The target was a YolD-like family protein from Bacillus.

Target sequence: MKFILPEHNEALRQLHLAKKIERLVLSPEQLEEFEYTIATAMSEDLALNFDLFDNRFVREITGKVGYVDHLRKEFKVKDDRGDTNFIRFADILNVKTP

Starting nanobody, numbered sequentially along the chain: EVQLQASGGGLVQAGGSLRLSCAASRSVIILYDVGWYRQAPGKQRELVASIDTGGSTNYPDSVKGRFAISRDNAENTVYLQMNSLKPEDTAVYYCNTLDLGGREFWGQGTQVTVSS

Predicted structure:
């Protein structure tokens, strides 16, 4: 495993913060397209690839949405290893079909 | 933008039944919690049924046991079955939803009139 230099970590952190800031100002149209993509995949029992904000970094999860919880504001997603992941709505940076 | 269309209203005699439909313009209802509301002239709008994405329902005492909300995600529609209708159920009925961003969307209303 390569050691990551401190200035490289700072550049990644700044990129992640910039993505987070832009997500906070996402247009209603972008949100609607995420909804349509997710709804379509759930209806067709298809997996999705999520890019997520995770502690200043982008984390990727691929899996199927099994449940939508508006009270907790999260998806329950079973990944390709069979593990359950809880994905907060606010952490979603992007979603697409694999 | 998602649009909701409420339909199925009409004139019915007391003791009768009606079924209302709330259809979304895109196949996204599977993601939504849905509520049915009604508003009679001169009164405030009130909730009469709600259903979450998991199928859990809630009703006020005024309609409990008479109204039943259900969802059909394959048909992209939520239904309100109204039984044992009373003249006081006369109102315009609306459906609403809450999207993932917390925005509320309201359908156009459908008139229900219950004659004695």
């Amino acid at each position: 495993m390569k050691f990551i230099l401190p200035e490289h970590n700072e550049a990644l952190r700044q990129l992640h913060l910039a993505k987070k800031i832009e997500r906070l100002v996402l247009s209603p149209e972008q949100l609607e397209e995420f909804e349509y993509t997710i709804a379509t995949a759930m209806s067709e029992d298809l997996a999705l690839n999520f890019d997520l904000f995770d502690n200043r970094f982008v984390r990727e999860i691929t899996g199927k949405v099994g449940y939508v919880d508006h009270l907790r504001k999260e998806f329950k997603v079973k990944d390709d290893r069979g593990d359950t992941n809880f994905i907060r709505f606010a952490d979603i940076l992007n979603v697409k079909t694999p | 933008e998602v649009q909701l269309q409420a339909s199925g209203g009409g004139l019915v005699q007391a003791g009768g039944s009606l079924r209302l439909s709330c259809a979304a313009s895109r196949s996204v209802i599977i993601l939504y919690d849905v509520g049915w509301y009604r508003q009679a002239p001169g009164k405030q709008r009130e909730l009469v049924a709600s259903i979450d994405t998991g199928g859990s329902t809630n009703y006020p005492d005024s309609v409990k046991g008479r109204f039943a909300i259900s969802r059909d995600n394959a048909e992209n529609t939520v239904y309100l079955q109204m039984n044992s209708l009373k003249p006081e159920d006369t109102a315009v009925y609306y459906c609403n939803t809450l999207d993932l961003g917390g925005r509320e969307f309201w359908g156009q209303g459908t008139q229900v009139t219950v004659s004695s």

Every structure and outcome here came from computation, and no affinity was measured.

## Design 1: position 99

We began with p.Asp99Asn in the binder's CDR3, where the aspartate lay near Glu35 on a target helix. With this swap, the binder's predicted hold on the target tightened, and the design became the parent sequence, the best so far and the base for further swaps. Asparagine only brushed the target's Leu31 and Glu35, so the gain probably came from removing repulsion between negative charges.

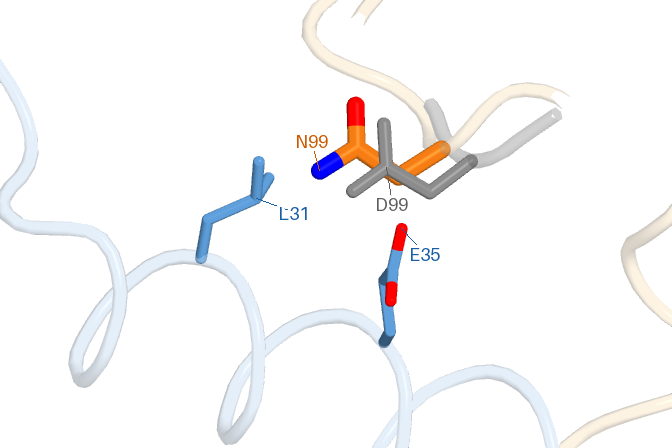
The p.Asp99Asn swap beside target Leu31 and Glu35, with the old side chain gray, the new one orange and target residues blue. Throughout, dashed lines are the polar contacts of just the one model drawn; the text follows the consensus of the predictions, so the two can differ.

## Design 2: positions 31 and 52

Next came p.Leu31Phe with p.Asp52Leu. The binder's Leu31, in CDR1, rested against target Glu35, Ile38 and Ala39, its backbone hydrogen-bonded to His70. Asp52, in CDR2, grazed target Tyr67. In terms of predicted binding, this was a large step backward from the parent sequence. No reliable complex emerged. The ring may have been too bulky, but neither swap was isolated.

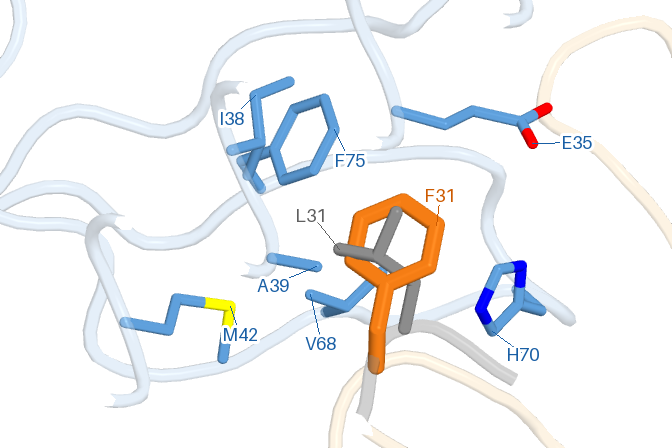
The p.Leu31Phe swap among target Glu35, Ile38, Ala39 and His70.

## Design 3: positions 32 and 53

This design combined p.Tyr32Arg and p.Thr53Ser. The binder's Tyr32 lay against target Glu35 and hydrogen-bonded to it, while Thr53 touched the strand residue Val68 and bonded to its backbone. After these swaps, the binder showed a large loss in predicted affinity. Arginine formed a salt bridge with Glu35, and serine kept the backbone bond. Both lost packing, but these contacts did not establish a cause.

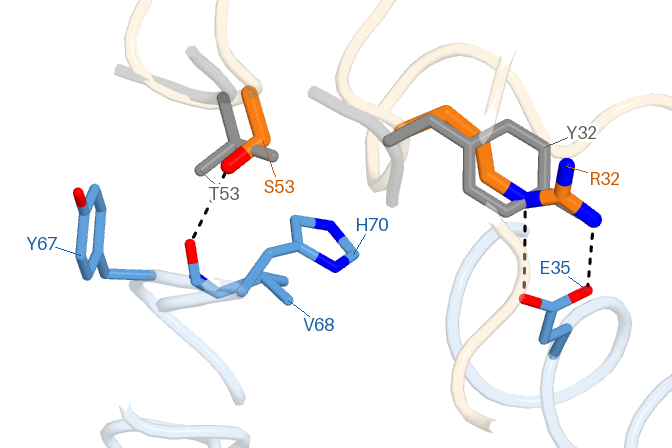
The p.Tyr32Arg and p.Thr53Ser swaps near target Glu35 and Val68.

## Design 4: position 31

With p.Leu31Ser, we replaced the leucine that met the target's Glu35, Ile38 and Ala39. The variant was predicted to bind far worse. It had no dependable docked position, probably because a small polar side chain could not fill this largely hydrophobic patch.

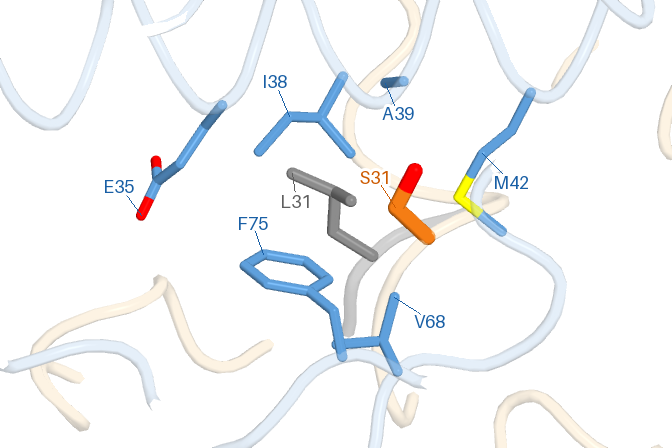
The p.Leu31Ser swap near target Glu35, Ile38 and Ala39.

## Design 5: positions 53 and 98

Here p.Thr53Tyr accompanied p.Leu98Gln. Thr53 contacted target Val68, and Leu98, in CDR3, skimmed His70 on a target loop. In this variant, predicted recognition of the target was poorer. Tyrosine reached the target's Met42, Tyr67 and Val68 but lost the backbone hydrogen bond, and glutamine made no lasting contact. Broader contact brought no net benefit, though either swap could have been responsible.

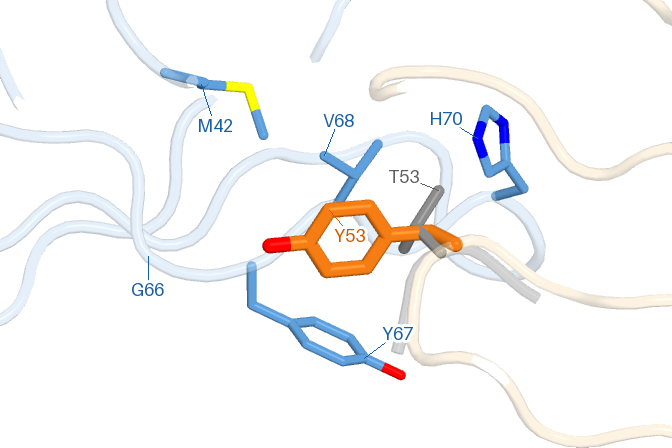
The p.Thr53Tyr swap beside target Met42, Tyr67 and Val68.

## Design 6: positions 33 and 99

We then paired p.Asp33Glu with p.Asn99Asp. The binder's Asp33, in CDR1, leaned on target His70, while Asn99 sat lightly by Glu35. With both swaps, the modelled hold loosened sharply. Glutamate still met His70, but position 99 again placed a negative charge near Glu35. That repulsion probably contributed, as design 1 suggested, while the glutamate's share remained unknown.

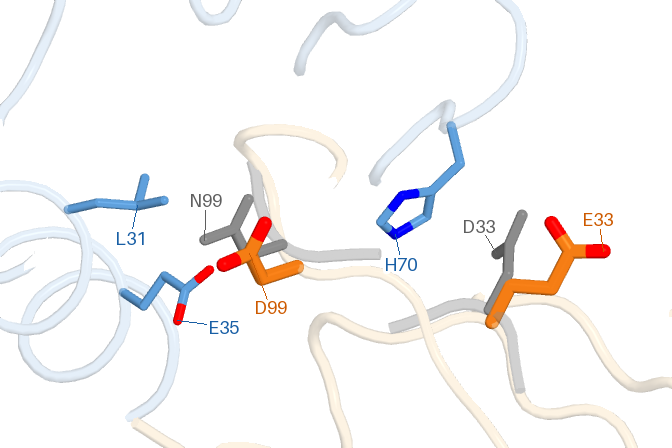
The p.Asp33Glu and p.Asn99Asp swaps near target Leu31, Glu35 and His70.

## Design 7: position 31

The swap p.Leu31Val shortened the side chain facing target Glu35, Ile38 and Ala39. For predicted binding, it was neither a gain nor a loss, and the parent sequence stayed. Valine gave up Glu35, added Val68 and kept the other contacts, while the binder's Asp52 gained a hydrogen bond to Tyr67. A smaller hydrophobic residue apparently sufficed here.

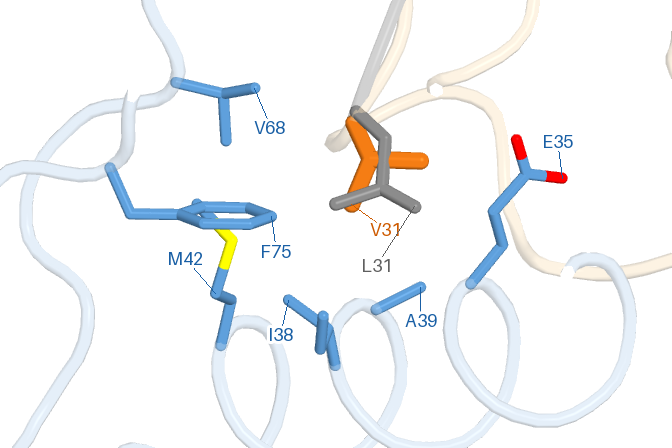
The p.Leu31Val swap among target Ile38, Ala39 and Val68.

## Design 8: position 33

In p.Asp33Gly, the side chain resting on target His70 was removed. Afterward, computed affinity fell far below that of the parent sequence. Glycine hardly reached His70, and the binder's Thr53 lost its packing against Val68. The aspartate may have both supported the histidine and steadied CDR1.

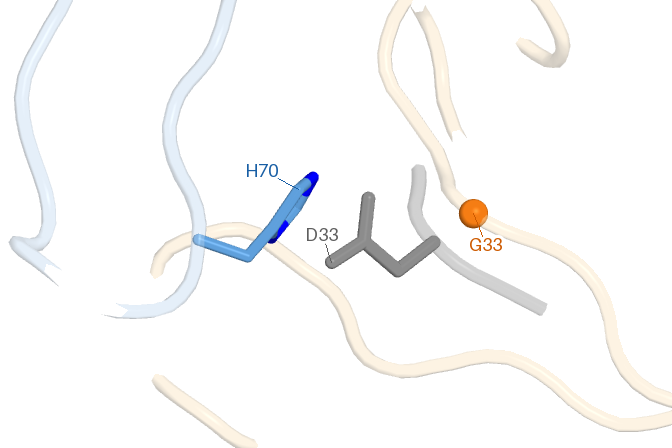
The p.Asp33Gly swap beside target His70.

## Design 9: position 28

Next was p.Val28Arg in CDR1, where valine lay against the target's helical Tyr36 and Ala39. This variant was predicted to bind better and became the parent sequence. Arginine lay along Ala39 and Ser43. The binder's Leu31 traded Ile38 for Val68 and Phe75, while its Arg26 and Ile30 lost packing against Tyr36 and Ala39, respectively. The new arginine formed no salt bridge, so the gain may have reflected a reseating of the loop.

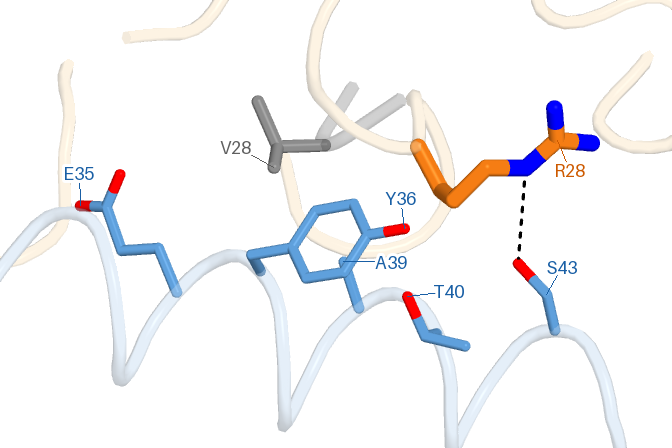
The p.Val28Arg swap near target Tyr36, Ala39 and Ser43.

## Design 10: position 26

The swap p.Arg26Met changed a CDR1 residue that by now only grazed target Tyr36. Predicted recognition remained intact, and the parent sequence was kept. Methionine made the same faint contact, suggesting that the charge mattered little in this pose.

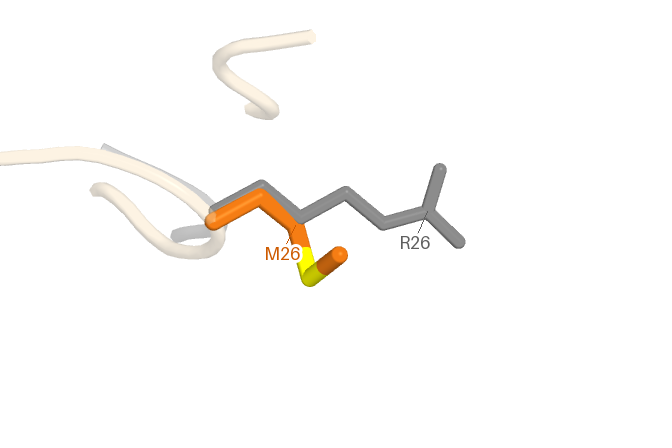
The p.Arg26Met swap, with no target residue close enough to draw.

## Design 11: positions 53 and 98

We combined p.Thr53Ala and p.Leu98Ser. Threonine hydrogen-bonded to the backbone of target Val68, and leucine just reached His70. With these swaps, the predicted hold tightened, and both entered the parent sequence. Alanine lost the hydrogen bond, and both new residues touched the target only faintly. The contacts did not explain the gain, and neither swap could take the credit alone.

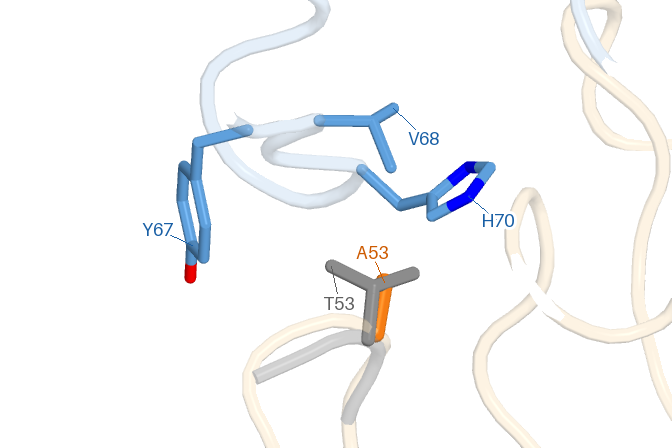
The p.Thr53Ala swap near target Tyr67, Val68 and His70.

## Design 12: position 30

With p.Ile30Val, we trimmed a CDR1 residue lying against target Met42 and Ser43. In modelled binding, this was level with the parent sequence, which we retained. Valine kept both contacts, so the extra carbon seemed dispensable.

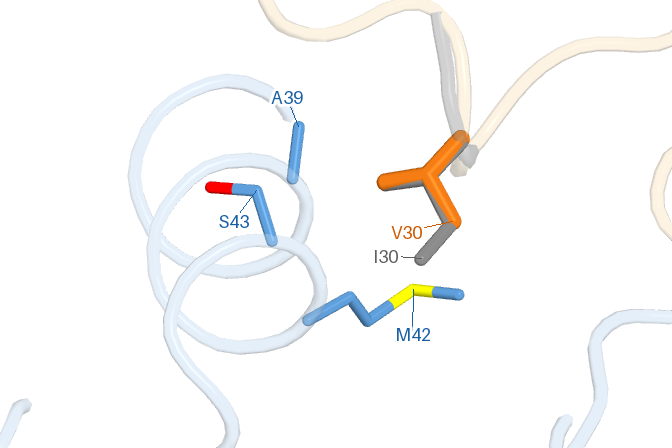
The p.Ile30Val swap beside target Met42 and Ser43.

## Design 13: positions 31 and 101

Here p.Leu31Val came with p.Gly101Ala. The binder's Leu31 now met target Glu35, Ala39, Val68 and Phe75, while Gly101, in CDR3, brushed target Leu31 and Glu35. After the swaps, predicted affinity dropped steeply. Valine lost Glu35 and Phe75, alanine reached target Pro28, and the binder's Asn99 and Arg103 gained polar contacts with Glu32. Alanine may have distorted CDR3, but valine had been tolerated only in an earlier parent sequence and could also have contributed.

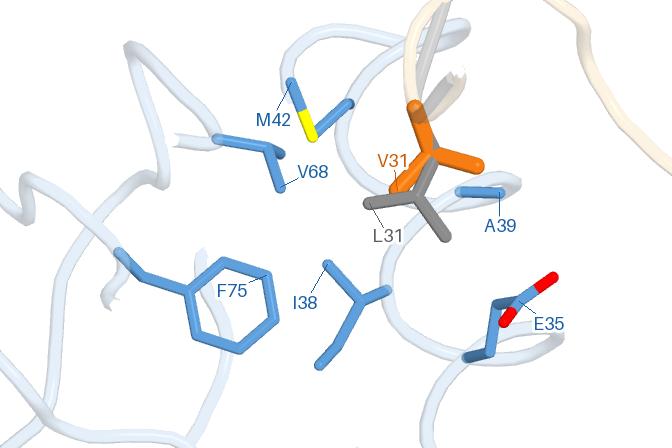
The p.Leu31Val swap near target Glu35, Ala39, Val68 and Phe75.

## Design 14: position 52

The swap p.Asp52Ile replaced the aspartate at the edge of target Tyr67. The variant was expected to bind about as well, leaving the parent sequence in place. Isoleucine found no steady partner, which suggested a peripheral position.

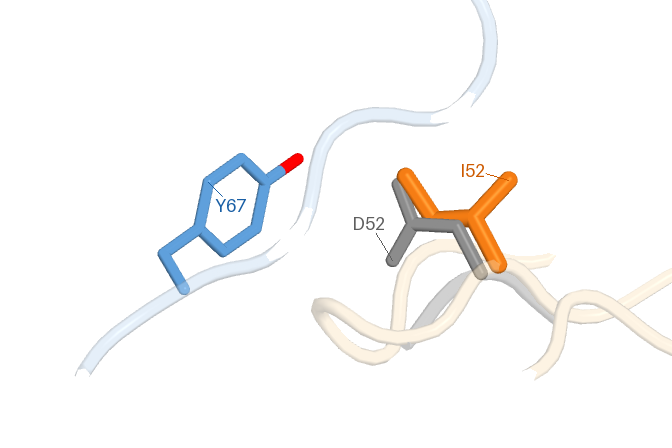
The p.Asp52Ile swap near target Tyr67.

## Design 15: position 31

With p.Leu31Ile, we reshaped the side chain meeting target Glu35, Ala39, Val68 and Phe75. Modelled recognition was essentially unchanged, and the swap was not carried forward. Isoleucine exchanged Glu35 for Ile38 and Met42 and kept the backbone bond to His70. It apparently filled the patch comparably.

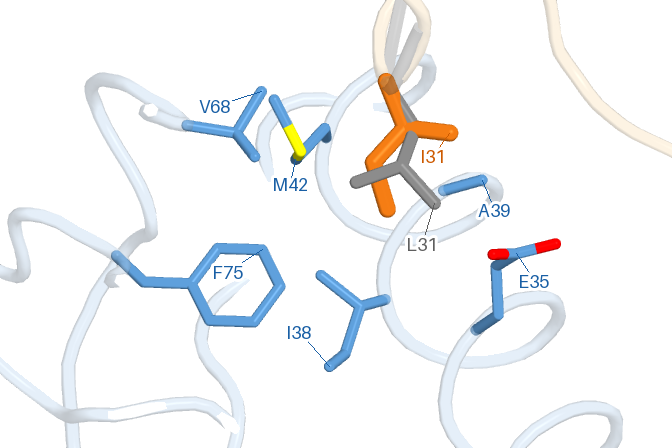
The p.Leu31Ile swap among target Ile38, Ala39, Met42, Val68 and Phe75.

## Design 16: position 100

Next came p.Leu100His in CDR3. This leucine nestled against the target's Leu31, Glu35, Phe75 and Phe89, with a backbone hydrogen bond to Glu35. With histidine, the predicted hold loosened greatly. No trustworthy pose was found, probably because a polar ring suited those hydrophobic neighbors poorly.

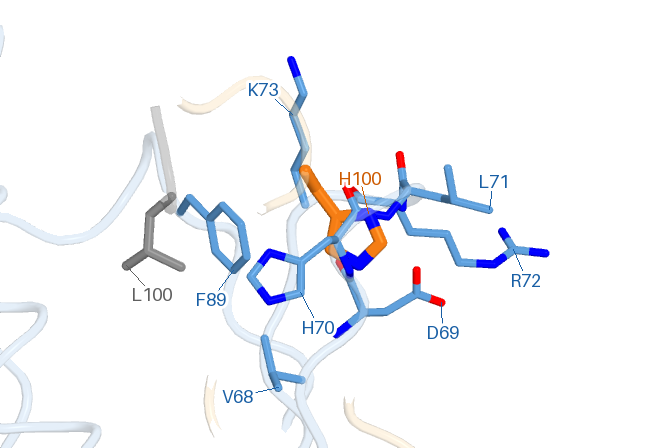
The p.Leu100His variant laid onto the earlier design's pose, near target His70 and Phe89.

## Design 17: position 98

The swap p.Ser98Pro altered a residue in only slight contact with target His70. In predicted binding, it was a major step backward. The complex could not be placed with confidence. Proline restricts the backbone and lacks an amide hydrogen, so it may have misshaped the base of CDR3.

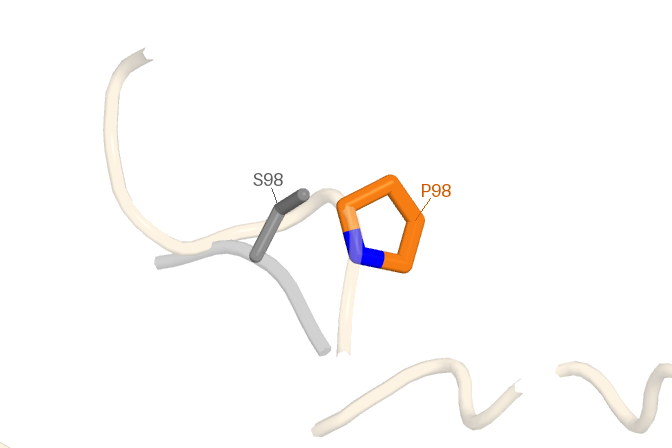
The p.Ser98Pro variant laid onto the earlier design's pose, with no target residue close enough to draw.

## What the predictions favored

The best overall was design 11, carrying p.Val28Arg, p.Thr53Ala, p.Leu98Ser and p.Asp99Asn. It had a confidently modelled interface and was predicted to bind far better than the start.

Final sequence: EVQLQASGGGLVQAGGSLRLSCAASRSRIILYDVGWYRQAPGKQRELVASIDAGGSTNYPDSVKGRFAISRDNAENTVYLQMNSLKPEDTAVYYCNTSNLGGREFWGQGTQVTVSS

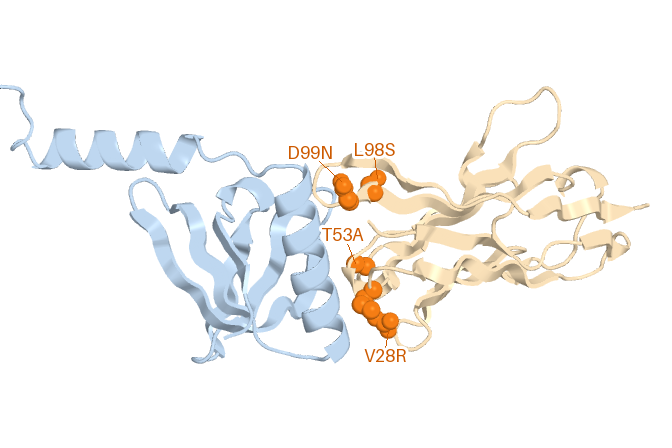
The final complex, with the target pale blue, the binder pale orange and side chains that differ from the start as orange spheres.

The predictions favored aliphatic anchors at binder positions 31 and 100, covering the target's hydrophobic surface around Ala39, Val68, Phe75 and Phe89. Leucine or isoleucine served at 31, and leucine at 100. Around them, the binder kept Arg28 along the helix, isoleucine or valine at 30 against Met42, Tyr32 bonded to Glu35, Asp33 against His70, and neutral Asn99 beside Glu35. Small residues at 53 and 98 helped as a pair, while 26 and 52 tolerated change.

The predictions argued against a negative charge at 99, polar replacements for either anchor, glycine at 33 and proline at 98. Phenylalanine at 31, arginine at 32 and alanine at 101 were also suspect, although each was tried only alongside another swap.